Mutating an antibody Fv against a nuclear transport factor 2 family protein

The target is a nuclear transport factor 2 family protein from a Deltaproteobacteria bacterium: MSAHEELKRATDQILAAASKGDFGPLVTALDDEVEVFSEDVPYRFDGRESYLAFLQIAAAGAESTTISFHQSSCRAISETTGVINSYHRLAATPKGGGMPRVQCGRTTLVLAKRGSQWKIVSAHFSPLPKE

The starting Fv, numbered sequentially along each chain: VH: QVQLTESGPGLVAPSQSLSITCTVSGFSLTNYEVHWVRQPPGKGLEWLVVILKDGSAHYNSALKSRLSISKDNSKSQVFLKMNSLQTDDTAMYYCARGLSMGYWGQGTTLTVSS VL: DIELTQSPATLSVTPGDSVSLSCRASQSLLFWLHWYQQKSHESPRLLIKYIMELNSGIPSRFSGSGSGTDFTLSINSVETEDFGMYFCQQSASYPLTFGGGTKLEIK

All structures and outcomes here come from computation, and none from measurement.

Light-chain F31M + Y94V scores below the starting design, our initial parent. In CDR-L1, F31 lies against a hydrophobic patch formed by target F23, V27, L52 and L55, while Y94 in CDR-L3 only grazes target Q56. The mutant has no reliable pose. Flexible methionine may fill the patch less well than a ring, but either mutation could be responsible.

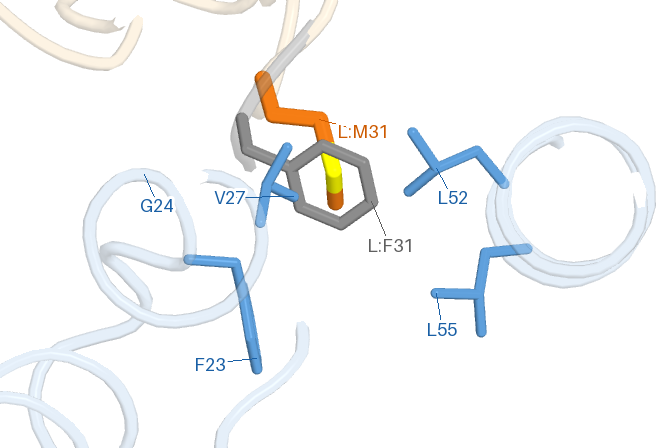
Light-chain F31M near target F23, V27, L52 and L55, with the old side chain gray, the new one orange and target residues blue. Dashes in these pictures mark polar contacts in a single prediction; the text goes by what most predictions agree on, which may be fewer bonds.

Heavy-chain Y32M + light-chain A92P is predicted to bind more weakly. The original residues, in CDR-H1 and CDR-L3, only brush target E49 and A60 respectively. Such marginal contacts don't explain why the model cannot settle on a pose, though proline might distort its loop.

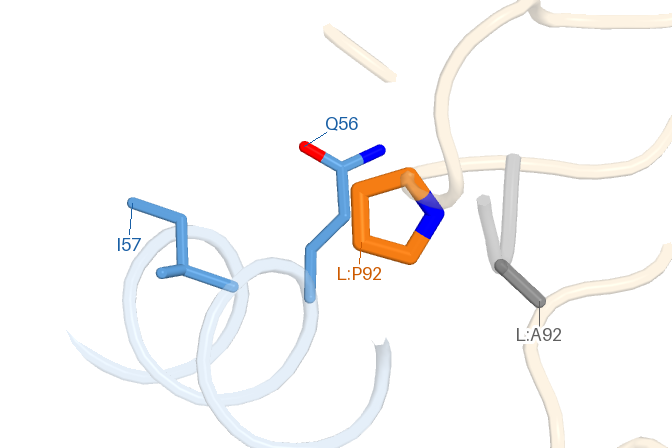
Light-chain A92P, overlaid on the parent's pose, near target Q56 and I57.

Heavy-chain L99I + light-chain Y94F is predicted to diminish binding, and its placement is uncertain. L99 in CDR-H3 rests against target E49, L52 and A53. Isoleucine branches closer to the backbone and may fit there less well, although the loss of the light-chain Y94 hydroxyl could also matter.

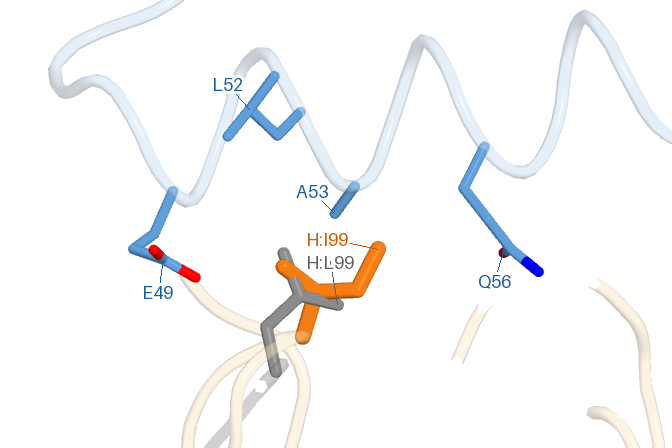
Heavy-chain L99I near target E49, L52, A53 and Q56.

Light-chain L30F scores below the parent. The CDR-L1 leucine contacts target F23, and phenylalanine leaves no dependable pose. Perhaps the ring is hard to accommodate with this set of neighbors.

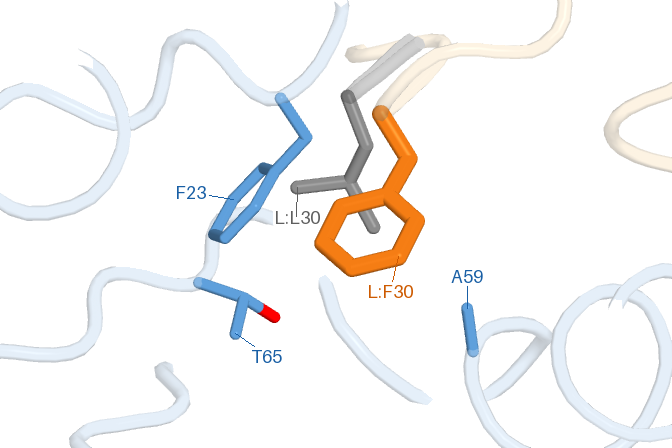
Light-chain L30F near target F23, A59 and T65.

Light-chain W32F is predicted to bind far more tightly and becomes the parent. The CDR-L1 tryptophan lies on target L52, L55 and Q56. Phenylalanine keeps L55 and Q56 but trades L52 for A59, and light-chain Q27 gains a hydrogen bond to target K95. The smaller ring probably lets the loop seat better against this helix.

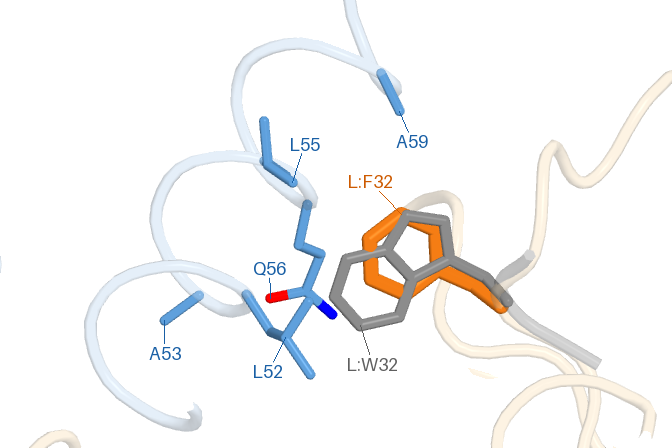
Light-chain W32F near target L52, L55, Q56 and A59.

Light-chain L30S + K49W scores far below the new parent, with no trustworthy pose. Framework residue K49 sits close to target R48, so removing its positive charge could relieve repulsion. However, tryptophan is bulky, and serine gives up the hydrophobic side chain with which light-chain L30 meets target F23. Either cost might outweigh that relief.

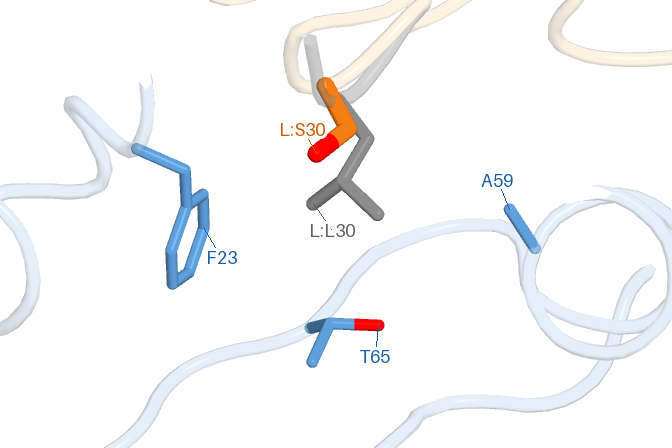
Light-chain L30S, overlaid on the parent's pose, near target F23, A59 and T65.

With light-chain F32S + Y50D, predicted binding is much weaker. F32 covers target L55, Q56 and A59, and Y50 in CDR-L2 covers target V27, R48 and L52. Aspartate could in principle pair with R48, but no convincing pose emerges. Replacing both rings with small polar groups likely strips away too much hydrophobic packing.

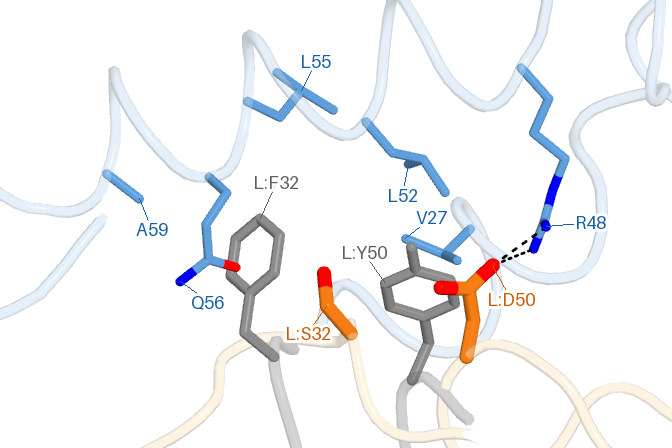
Light-chain F32S + Y50D near target V27, R48, L52, L55, Q56 and A59.

Light-chain A92V + L96E is predicted to boost binding, and both CDR-L3 mutations are carried forward. Where alanine only skims target Q56, A59 and A60, valine makes a solid contact with A59. Light-chain residue 96 hardly reaches target Q56 before or after, and light-chain I51 picks up target G24. Valine's extra nonpolar bulk is a plausible explanation, but the pair doesn't isolate it.

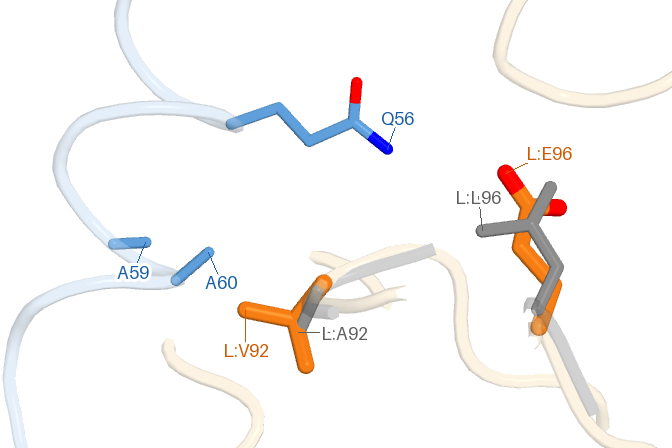
Light-chain A92V + L96E near target Q56, A59 and A60.

Light-chain F31S scores far below this parent and cannot be placed reliably. As a single mutation, it points directly to the ring lying on target F23, V27, L52 and L55. Serine is presumably too small and polar to cover that patch.

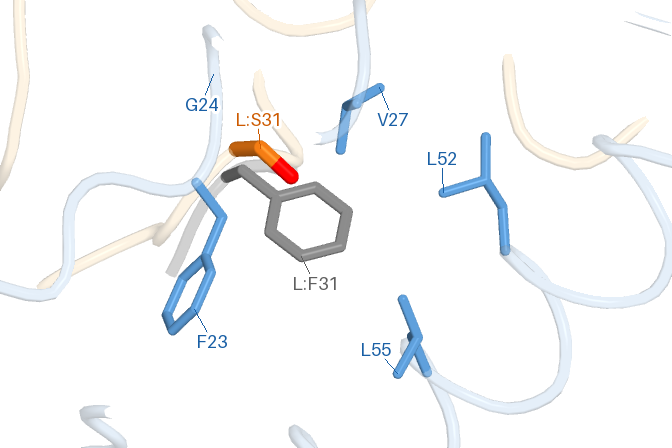
Light-chain F31S near target F23, V27, L52 and L55.

Light-chain L30F + Y94K is predicted to bind more tightly, so it takes over as the parent. Leucine here contacts target F23 and A59, whereas phenylalanine leaves F23 and stretches across A59, A62, S64 and T65. Light-chain residue 94 stays at the fringe of target Q56, and light-chain I51 loses target G24. Recall that L30F alone scores below the starting design. The smaller residue now at light-chain 32 may make room for the ring, but Y94K or the other inherited mutations could equally account for the reversal.

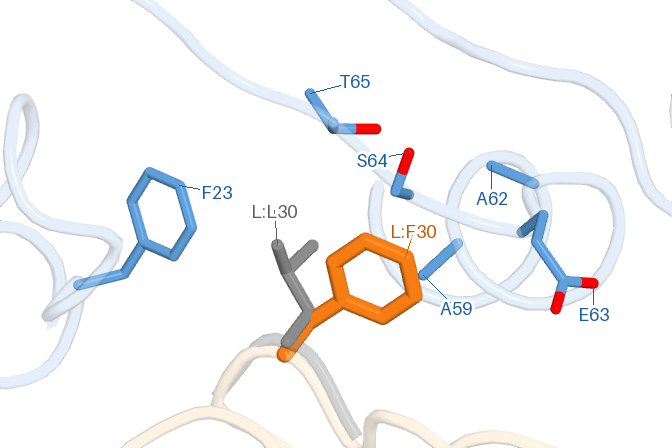
Light-chain L30F near target F23, A59, A62, S64 and T65.

Heavy-chain T30S + light-chain V92G scores below the parent. Heavy-chain residue 30 in CDR-H1 has no consistent target contact in either form. Glycine reduces the valine's packing on target A59 to glancing contacts with Q56, A59 and A60, while light-chain F30 shifts from target S64 toward F23. The lost valine side chain is the likelier cause.

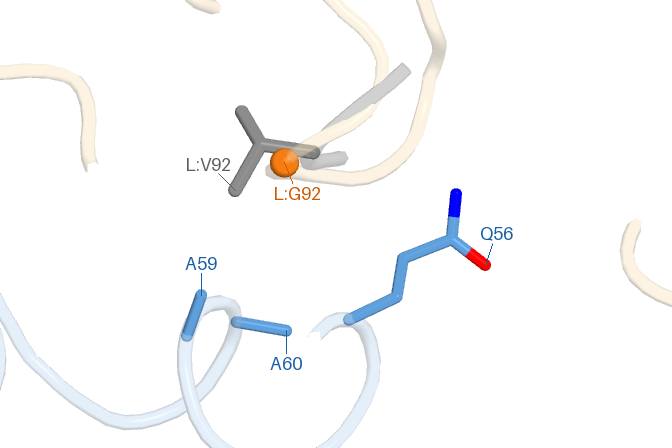
Light-chain V92G near target Q56, A59 and A60.

Light-chain S93D scores about level with the parent and is not kept. The CDR-L3 serine has no lasting target contact, while aspartate forms a salt bridge with target K95. Meanwhile, heavy-chain Y32 loses the packing it has by now gained on target E49. The two effects may cancel, or the bridge may barely repay the cost of displacing water from the charges.

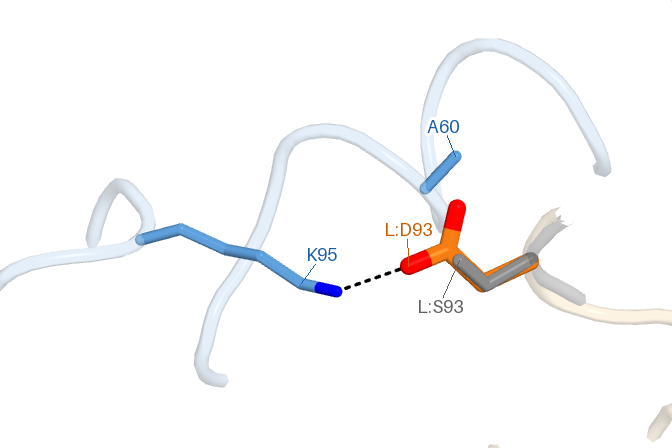
Light-chain S93D near target A60 and K95.

Heavy-chain H58Y + light-chain F31S is predicted to diminish binding. Heavy-chain residue 58 in CDR-H2 makes no regular target contact either way. Serine merely grazes target F23, G24 and V27, giving up the ring's reach to L52 and L55. Light-chain F30 gains target F23, apparently without making up the loss.

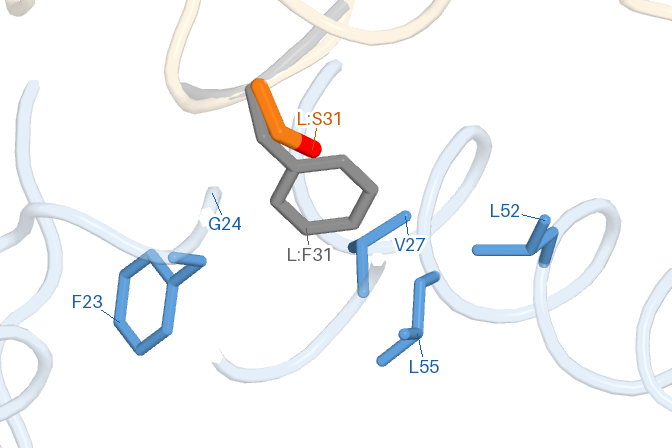
Light-chain F31S near target F23, V27, L52 and L55.

Weaker binding is also predicted for light-chain F31S + V92G. Serine holds on to target F23 and V27 but not L52 or L55, and glycine loosens the contact with target A59. Light-chain F30 again exchanges target S64 for F23. Both mutations remove nonpolar surface, so both may contribute.

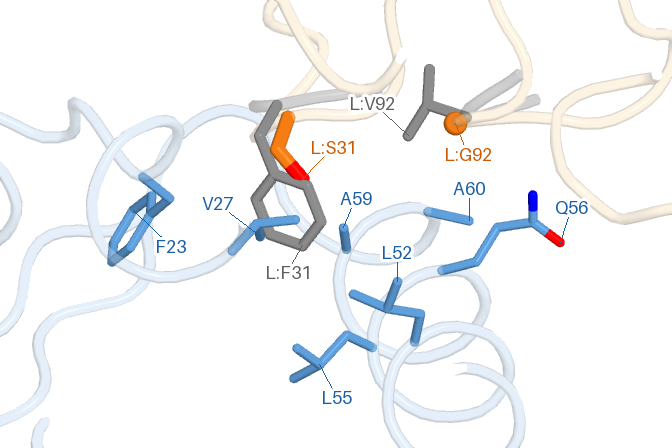
Light-chain F31S + V92G near target F23, V27, L52, L55, Q56 and A59.

Light-chain F31S alone scores below the current parent, which stays in place. Serine again retains target F23 and V27 while losing L52 and L55, and light-chain F30 adds F23. The drop is smaller than on the earlier parent and a pose survives, possibly because the neighboring F30 ring partly compensates.

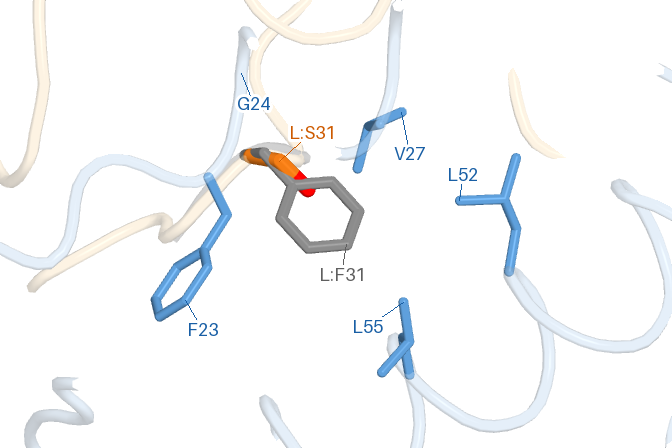
Light-chain F31S near target F23, G24, V27, L52 and L55.

The best design overall carries light-chain L30F + W32F + A92V + Y94K + L96E, with the heavy chain unchanged. It has a confidently modelled interface and scores far above the start.

Its sequence is: VH: QVQLTESGPGLVAPSQSLSITCTVSGFSLTNYEVHWVRQPPGKGLEWLVVILKDGSAHYNSALKSRLSISKDNSKSQVFLKMNSLQTDDTAMYYCARGLSMGYWGQGTTLTVSS VL: DIELTQSPATLSVTPGDSVSLSCRASQSLFFFLHWYQQKSHESPRLLIKYIMELNSGIPSRFSGSGSGTDFTLSINSVETEDFGMYFCQQSVSKPETFGGGTKLEIK

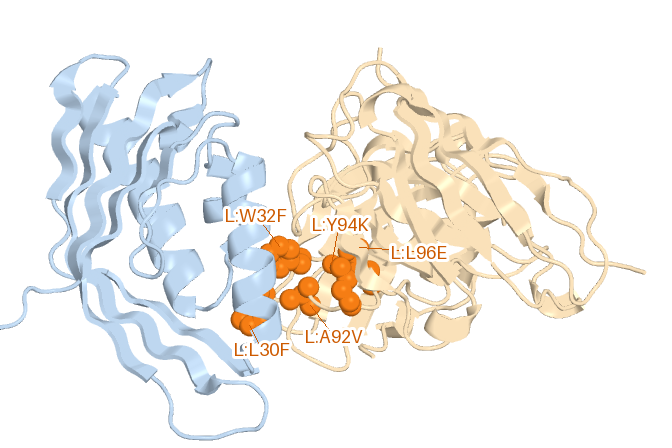
The final complex, with the target pale blue, the binder pale orange and side chains that differ from the start as orange spheres.

For this target, the predictions favor aromatic packing from CDR-L1. The best support is for phenylalanine at light-chain 31, over target F23, V27, L52 and L55, and phenylalanine rather than tryptophan at light-chain 32, against target L55, Q56 and A59. Phenylalanine at light-chain 30, reaching target A62, S64 and T65, is favored only alongside the other retained mutations. A compact hydrophobe such as valine at light-chain 92 appears to suit target A59.

Around that core, the best model keeps light-chain Y50 on target V27 and L52, light-chain M52 on target G24 and P25, and heavy-chain L99 on target E49, L52 and A53. Its polar links include a salt bridge from light-chain E53 to target R48, a hydrogen bond from light-chain Q27 to target K95, and backbone hydrogen bonds linking light-chain S91 to target Q56 and heavy-chain L99 to target E49. None of these positions is tested alone.

The predictions argue against serine at light-chain 31 and, less directly, against small polar residues at light-chain 30, 32 and 50 or glycine and proline at light-chain 92. Adding a salt bridge to target K95 brings no predicted gain, so well-fitted hydrophobic packing looks like the better priority.